# An antibody Fv against an NfeD-like C-terminal domain-containing protein

The target, an NfeD-like C-terminal domain-containing protein: MVDLESSVKQKGKYVTQIIHFVGGEKRTFNGVLTESIKQGQFTKFECKNGAMIMINDKNVLCIEIFKENK

The starting Fv: VH: EVQLVESGGGVVQPGGSLRLSCAASGFTISDYNMHWVRQAPGKGLEWVSVIRWSGGSTYYADSVKGRFSISRDDSKNSLYLQMNSLRTEDTALYYCAKQILYIFVGPYRTETDEDVWGQGTTVTVSS VL: QSVLTQPPSASGTPGQRVTISCSGSSSNSGDDLINWYQQLPGTAPKLLIYSNSYRPSGVPDRFSGSKSGTSASLAISGLQSEDEADYYCAAYDSNAALVFGGGTKLTVL

Folding the sequences together gives this model.
Amino acid sequence: MVDLESSVKQKGKYVTQIIHFVGGEKRTFNGVLTESIKQGQFTKFECKNGAMIMINDKNVLCIEIFKENK
Amino acid sequence: EVQLVESGGGVVQPGGSLRLSCAASGFTISDYNMHWVRQAPGKGLEWVSVIRWSGGSTYYADSVKGRFSISRDDSKNSLYLQMNSLRTEDTALYYCAKQILYIFVGPYRTETDEDVWGQGTTVTVSS
Amino acid sequence: QSVLTQPPSASGTPGQRVTISCSGSSSNSGDDLINWYQQLPGTAPKLLIYSNSYRPSGVPDRFSGSKSGTSASLAISGLQSEDEADYYCAAYDSNAALVFGGGTKLTVL
């Protein structure tokens, strides 16, 4: 099994993350700096506009990660 | 409570060195991008340097690059700025500051954590 | 390399609404998220607005922020004498460098 961080880094310097919440709602973060992504009790990362972000929601169902368009 | 306290400022001649310290309490310094920001007397705020939480990458303003070095000691929960080859234009009040975190509490609701700046420590470079 | 331009001064009388502009370009191709800081004389800066328009807990709602394209604005309604301070817009770039505007000295007449 390839570790998740290695798989994410192969998608480039920036990725799009889609956070899926229980109940069907989602939130999309573009320009997520791949080297900054830390998974644990809460997902934490930085974006190319310099923002530091934490997802502090116990109802997160899953996280999808996509290669950045352009 | 959440606090940053700077120390290590003083008077030094051009070409000299100083090491600034910033002790953090109430939060874990390695969880945040941490900054040094300075303000010369009567002037505006000038960003000096950052150390990133993830991977510890460092970046510097062009005016200090090659002369200043930012670091942190996670066991002491402290941030440092080593200042070498000081010039008169480095005279300023030096603040340390925590970068705020945007916290998503659900798909639509956001919060921020506490904005934290120290009180500053004065560096005077004069002959 | 980003540059944020503010007027060097602004003024108003108690009870009025005053706005402070912040114009800039970003080293990123995308939109900057603009923060606003208040610096009272002799004190450290204090965050008033983050992410263009949001207020941290404890900041009165008479302070508001907005942004359209590369132009951001801080508005202070119901101006009070204690609002006399320096105001800075700021943005982080992709290296997390914190770019400040030149600052605006607000005088309450």

The site centers on a largely hydrophobic target strand running from Gly50 to Asn56. CDR-H3 lies alongside it, pairing backbone to backbone, then reaches toward the target's Phe21, Glu25 and Arg27. CDR-H1 and CDR-H2 gather around the target's Lys44 and Glu46, while VL meets the turn at Lys48 and Asn49.

All structures and changes in binding described here are computed from predicted interfaces, not measured. Each variant is compared with its parent, the best design up to that point. Numbering is sequential along each chain; antibody residues are marked VH or VL, and unmarked residues belong to the target.

## VH leucine 101 to asparagine

VH Leu101, in CDR-H3, rests against Met52 and Met54. With asparagine in its place, the modelled interface deteriorates. The new side chain still reaches both methionines, but a polar amide is probably a poor partner for their nonpolar surface.

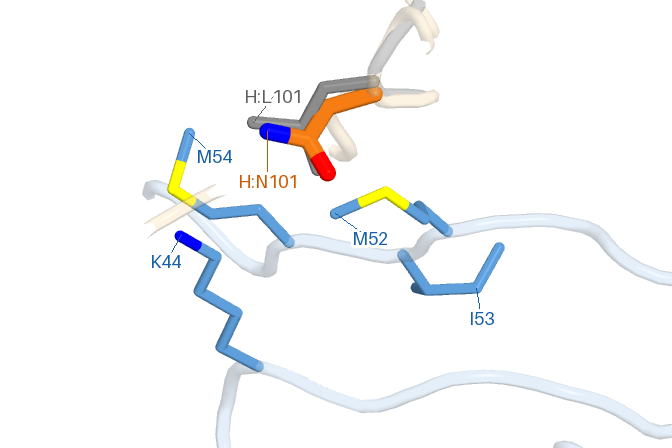
VH leucine 101 to asparagine near Met52 and Met54, with the old side chain gray, the new one orange and target residues blue. Only one of the repeated predictions is pictured each time, with dashes for its possible hydrogen bonds; a bond that most other predictions lack is treated as absent in the text.

## VH arginine 52 to lysine, VH valine 105 to leucine, VL serine 94 to lysine

VH Arg52, in CDR-H2, forms a salt bridge with Glu46. VH Val105 grazes Asn56 and Asp57, and VL Ser94 lies against Lys48. The variant ranks about level with the parent.

VH Lys52 keeps the salt bridge and VH Leu105 settles against Asn56, while VL Lys94 hardly reaches Lys48. VH Trp53 loses its hydrogen bond to Glu46. Small gains and losses may cancel.

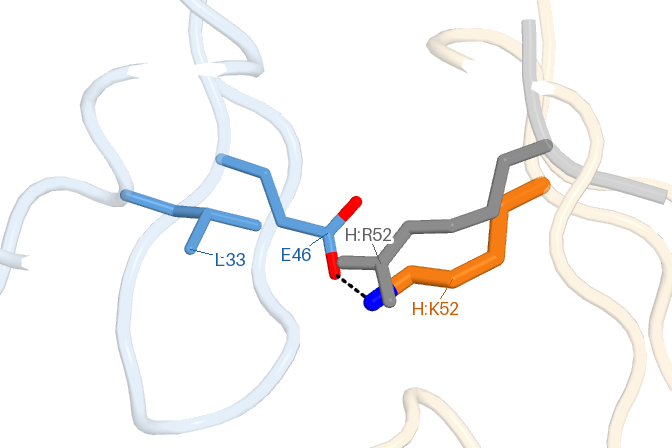
VH arginine 52 to lysine, with Leu33 and Glu46.

## VH glutamine 99 to glutamate

VH Gln99 touches Met52 and hydrogen-bonds to the backbone of Gly50. The glutamate variant ranks worse. Contact with Met52 survives, but the hydrogen bond does not. The likely cost is a negative charge held near a nonpolar side chain and a backbone carbonyl, neither of which can compensate it.

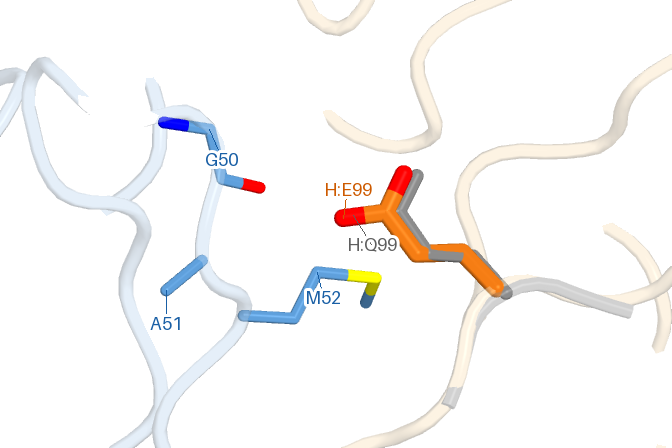
VH glutamine 99 to glutamate, beside Gly50, Ala51 and Met52.

## VH leucine 101 to tryptophan

Here tryptophan replaces the leucine that lies on Met52 and Met54. The modelled interface improves, and VH Trp101 is carried forward.

The indole covers both methionines and extends to Lys44 and Ile53. Neighboring VH Ile103 now meets Met54, although VH Asp31 loses a backbone hydrogen bond to Lys44. Taken with the asparagine result, this suggests a patch that rewards broad nonpolar coverage.

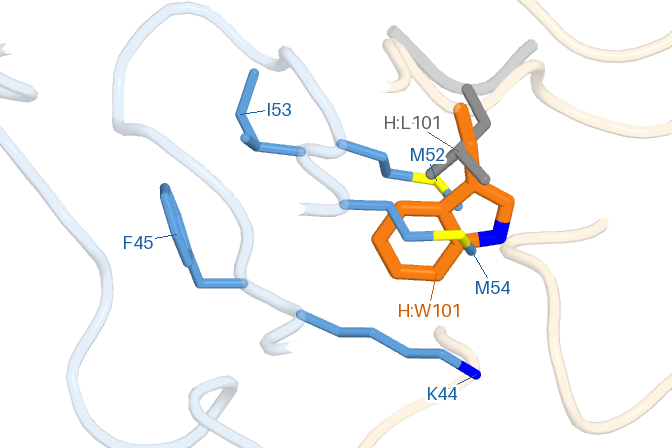
VH leucine 101 to tryptophan, among Lys44, Met52, Ile53 and Met54.

## VH tyrosine 102 to proline, VL asparagine 28 to aspartate, VL leucine 33 to valine

VH Tyr102 pairs with the backbone of Met52 and Met54, and its ring touches Ala51 and Ile53. In CDR-L1, VL Leu33 contacts Asn49, while VL Asn28 has no consistent partner. This variant ranks far worse.

No reliable binding arrangement is predicted, so its contacts cannot be read. Proline is the natural suspect because it lacks the amide hydrogen used in strand pairing, but the VL substitutions may contribute.

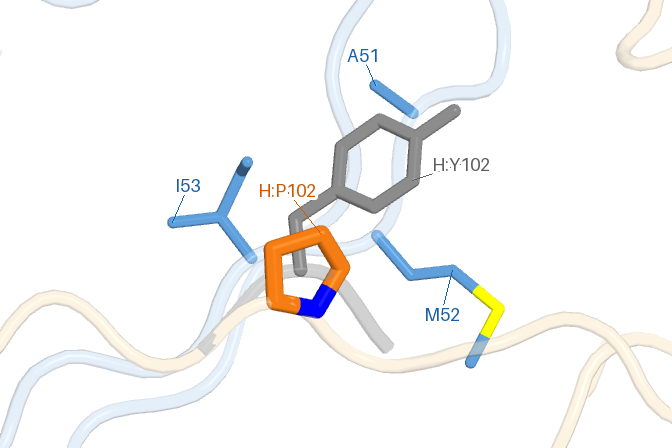
VH tyrosine 102 to proline, with Ala51, Met52 and Ile53.

## VH tyrosine 102 to glutamate

Glutamate alone replaces the strand-pairing tyrosine, whose ring lies over Ala51 and Ile53. The ranking is essentially unchanged, and the parent stays. VH Glu102 gives up Ala51 but keeps the Ile53 contact and the backbone hydrogen bonds, so the ring appears dispensable.

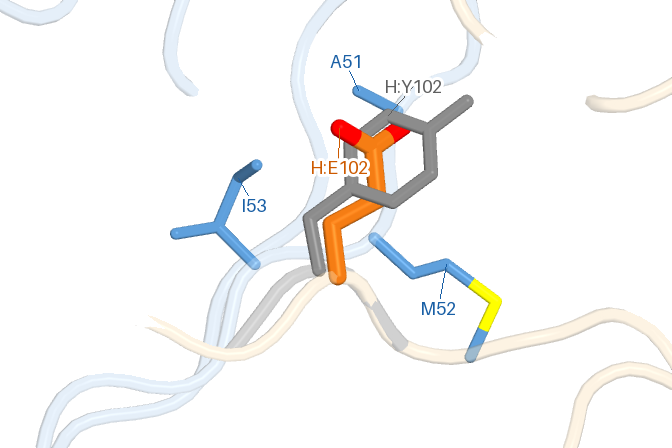
VH tyrosine 102 to glutamate, alongside Ala51, Met52 and Ile53.

## VH phenylalanine 104 to tyrosine

VH Phe104 nestles among Arg27, Phe29, Ile53 and Ile55, its backbone paired with Met54 and Asn56. Tyrosine leaves the modelled interface about as it was and is not adopted here. It preserves these contacts and adds a hydrogen bond to Arg27, which may only repay the cost of taking the hydroxyl out of water.

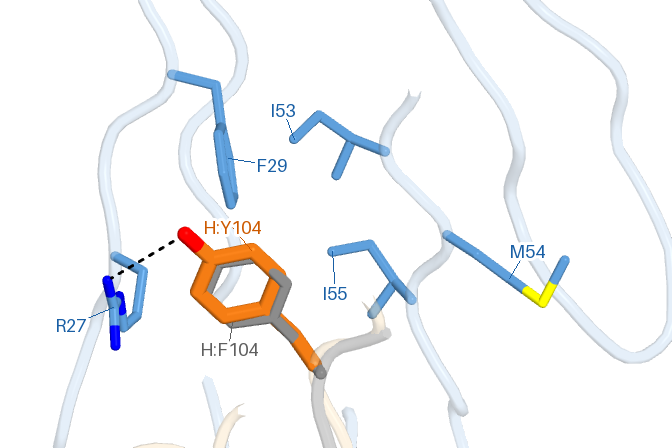
VH phenylalanine 104 to tyrosine, among Arg27, Phe29, Ile53 and Ile55.

## VH valine 105 to asparagine

In the current parent, VH Val105 makes a backbone hydrogen bond to Asn59. The asparagine variant ranks better and becomes the parent. VH Asn105 hydrogen-bonds to Asn56, while VH Ser54 loses its bond to the Glu35 backbone. A compact amide probably suits this polar end of the strand, offering a partner that valine's side chain cannot.

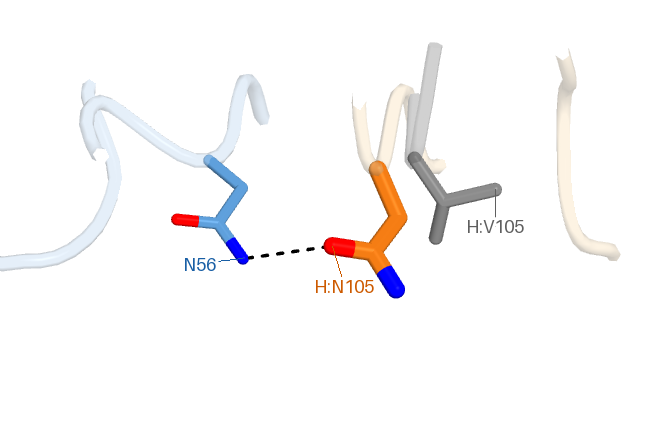
VH valine 105 to asparagine, next to Asn56.

## VH glutamine 99 to tyrosine, tyrosine 102 to glutamate and phenylalanine 104 to tyrosine

All three residues line the central strand: VH Gln99 at Gly50 and Met52, VH Tyr102 at Met52 through Met54, and VH Phe104 beside Ile53 and Ile55. The modelled interface improves, and all three substitutions are kept.

VH Tyr99 lies on Met52 without the Gly50 hydrogen bond, which is evidently not essential. VH Glu102 maintains the pairing, and VH Tyr104 bonds to Arg27. Elsewhere, VH Ser54 regains its bond to Glu35, and VL Leu33 pairs with the Asn49 backbone and touches Ala51. The substitutions at VH 102 and 104 are each neutral in an earlier parent, but this variant cannot show whether VH Tyr99 or the combination is responsible.

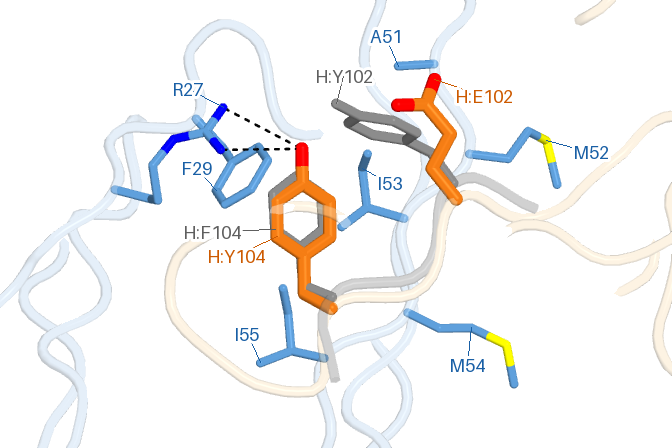
VH phenylalanine 104 to tyrosine and tyrosine 102 to glutamate, with Arg27, Phe29 and Ala51 through Ile55.

## VH asparagine 105 to arginine

VH Asn105 hydrogen-bonds to Asn56 and, through its backbone, to Asn59. With arginine, the modelled interface deteriorates sharply. Both bonds disappear, leaving only a glancing contact with Asn56, and the distant bond between VH Asn33 and Glu46 is also lost. The long, charged side chain may fit badly enough to shift the whole antibody.

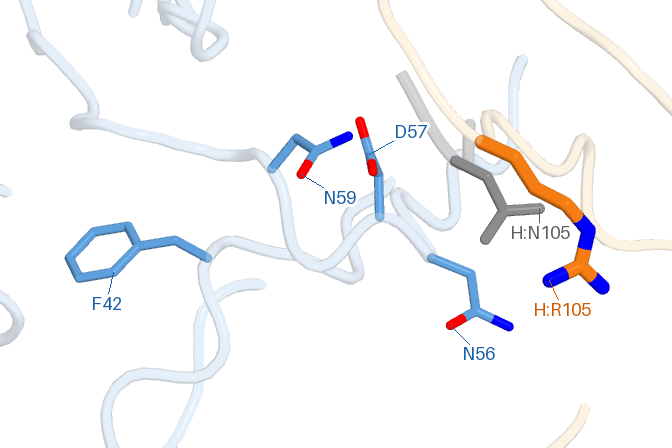
VH asparagine 105 to arginine, near Phe42, Asn56, Asp57 and Asn59.

## VH isoleucine 103 to valine

VH Ile103 leans on Met54. Shortening it to valine makes little difference to the ranking, and isoleucine stays. Valine only brushes Phe42 and Met54, so the extra carbon seems to contribute little. Both residues are β-branched and suit an extended backbone.

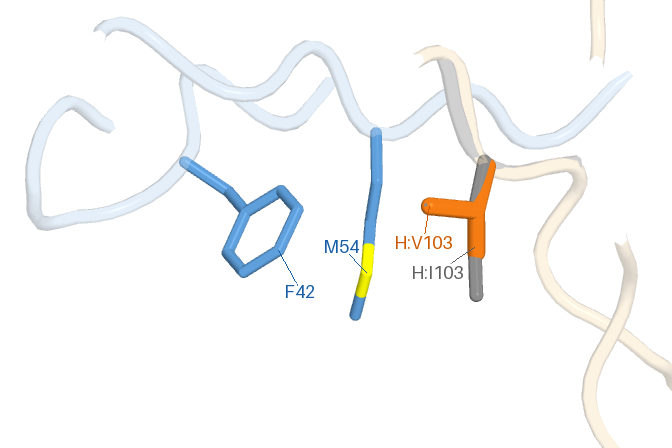
VH isoleucine 103 to valine, beside Phe42 and Met54.

## VH glutamate 102 to aspartate

VH Glu102 touches Ile53 and pairs with Met52 and Met54. The aspartate variant ranks worse. Those contacts all persist, but the hydrogen bonds from VH Asn33 to Glu46 and VH Ser54 to Glu35 are lost. Aspartate is less suited to strands and holds its charge closer to the backbone, which may unsettle the fit.

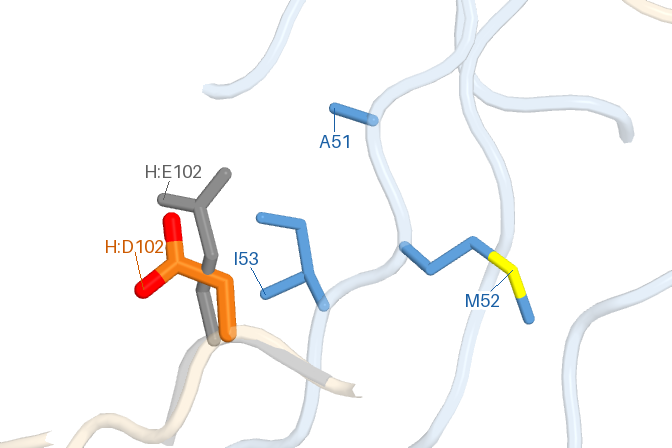
VH glutamate 102 to aspartate, with Ala51, Met52 and Ile53.

## VH glutamate 102 to tyrosine

This substitution restores the original residue where glutamate touches Ile53 and pairs with the strand. The modelled interface deteriorates. Tyrosine keeps the pairing and recovers Ala51, so the contacts do not explain the decline. Since the opposite exchange is neutral in an earlier parent, the preference for glutamate seems to depend on the substitutions around it.

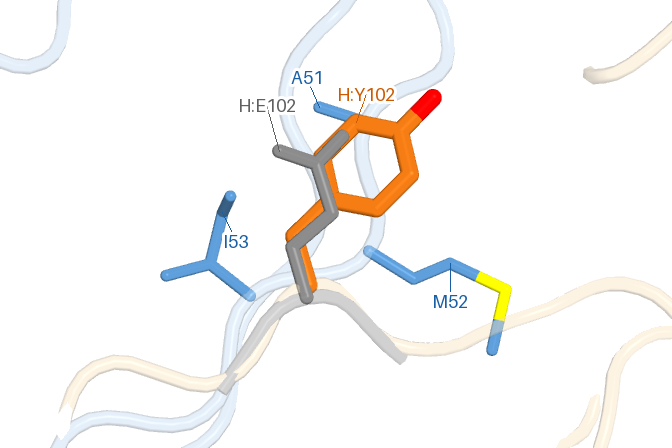
VH glutamate 102 to tyrosine, against Ala51, Met52 and Ile53.

## VH arginine 52 to tryptophan

VH Arg52 supplies the salt bridge to Glu46. Tryptophan at this position ranks worse. It merely skims Leu33, Glu35 and Glu46, and VH Tyr104 loses its bond to Arg27. Aromatic bulk apparently cannot replace a positive charge beside this carboxylate.

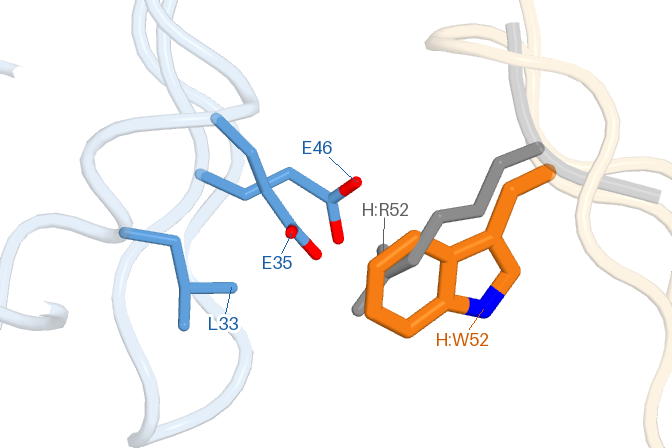
VH arginine 52 to tryptophan, near Leu33, Glu35 and Glu46.

## VH tyrosine 108 to arginine

VH Tyr108 lies against Glu25 and hydrogen-bonds to it. The arginine variant ranks much like the parent, which is retained. Despite its complementary charge, arginine forms no salt bridge and scarcely contacts Glu25. The tyrosine's interactions at this edge of the site may be worth little.

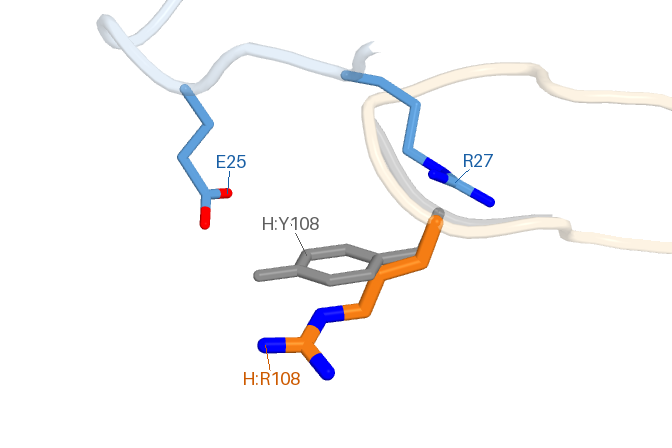
VH tyrosine 108 to arginine, with Glu25 and Arg27.

## VH arginine 52 to leucine

Leucine replaces the arginine paired with Glu46, and the modelled interface deteriorates. VH Leu52 finds no lasting target contact, and VH Tyr99 slips off Met52. With tryptophan also unfavorable and lysine tolerated in a combined variant, positive charge looks like the important property.

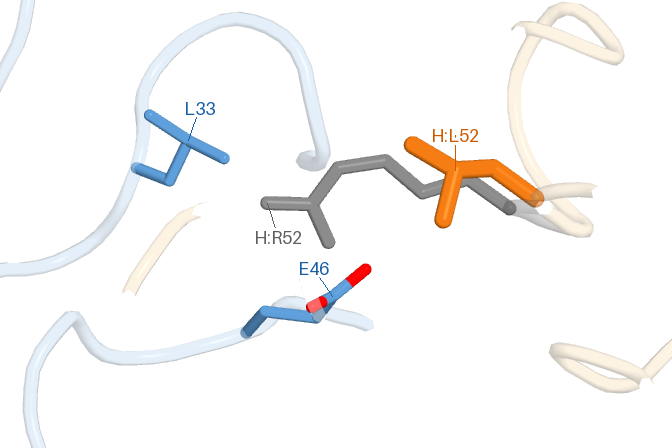
VH arginine 52 to leucine, near Leu33 and Glu46.

## VH aspartate 31 to threonine, asparagine 105 to proline and tyrosine 108 to asparagine

VH Asp31 only grazes Lys44, whereas VH Asn105 bonds to Asn56 and Asn59, and VH Tyr108 to Glu25. Together the substitutions rank worse.

VH Thr31 remains marginal, VH Pro105 keeps only the backbone bond to Asn59, and VH Asn108 hardly reaches Glu25. Losing the Asn56 bond is a plausible cause, although the three effects cannot be separated.

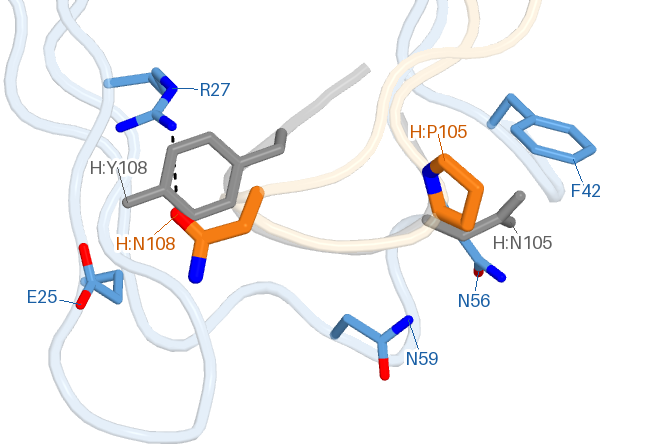
VH asparagine 105 to proline and tyrosine 108 to asparagine, with Glu25, Arg27, Asn56 and Asn59.

## VH glycine 106 to leucine, VL tyrosine 92 to arginine, VL aspartate 93 to lysine

All three make only light contact: VH Gly106 with Phe21, VL Tyr92 with Lys48 and Gly50, and VL Asp93 with Lys48. The modelled interface deteriorates.

None of the new side chains gains a firm contact. VL Leu33 loses its backbone bond to Asn49 and its contact with Ala51, and VH Tyr108 loses its bond to Glu25. Positive charge near Lys48, or a less flexible CDR-H3 without its glycine, could be responsible.

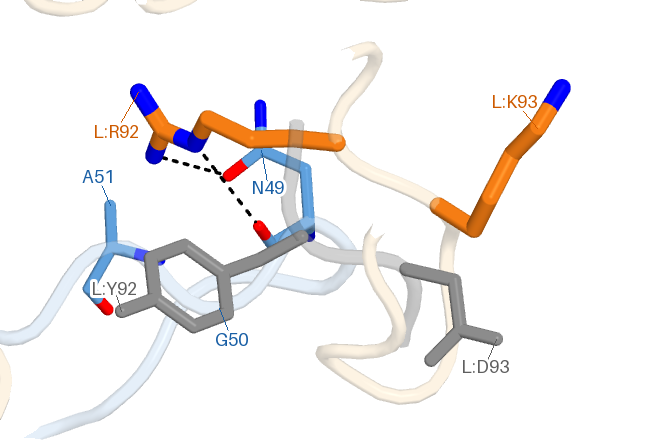
VL tyrosine 92 to arginine and aspartate 93 to lysine, beside Asn49, Gly50 and Ala51.

## What the target favors

The best design overall: VH: EVQLVESGGGVVQPGGSLRLSCAASGFTISDYNMHWVRQAPGKGLEWVSVIRWSGGSTYYADSVKGRFSISRDDSKNSLYLQMNSLRTEDTALYYCAKYIWEIYNGPYRTETDEDVWGQGTTVTVSS VL: QSVLTQPPSASGTPGQRVTISCSGSSSNSGDDLINWYQQLPGTAPKLLIYSNSYRPSGVPDRFSGSKSGTSASLAISGLQSEDEADYYCAAYDSNAALVFGGGTKLTVL

It ranks far better than the starting Fv, and its interface is predicted with confidence. All its substitutions lie in CDR-H3: VH Tyr99, Trp101, Glu102, Tyr104 and Asn105.

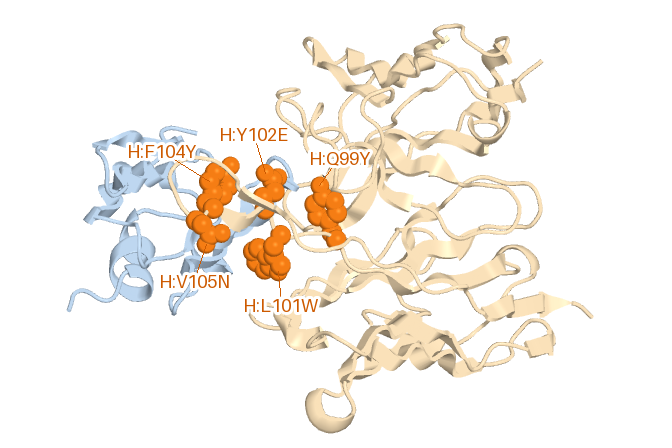
The final complex, with the target pale blue, the antibody pale orange and side chains that differ from the start as orange spheres.

The predictions favor a CDR-H3 that extends the target's sheet, with VH 102 and 104 pairing along Met52 to Asn56. Around that backbone they favor tryptophan at VH 101 to cover the methionines, an aromatic ring at VH 104 beside Phe29 and Ile55, and asparagine at VH 105 to meet Asn56. With tyrosines at VH 99 and 104, glutamate is preferred at VH 102. Outside CDR-H3, they favor a positive charge at VH 52 facing Glu46, which VH Asn33 and Trp53 also engage. VH 103 and 108 appear more forgiving.

The predictions disfavor a small polar residue at VH 101, negative charge at VH 99, aspartate at VH 102, arginine at VH 105 and nonpolar replacements at VH 52. Proline within the paired strand and added positive charge in CDR-L3 also look risky, though that evidence comes only from combined substitutions.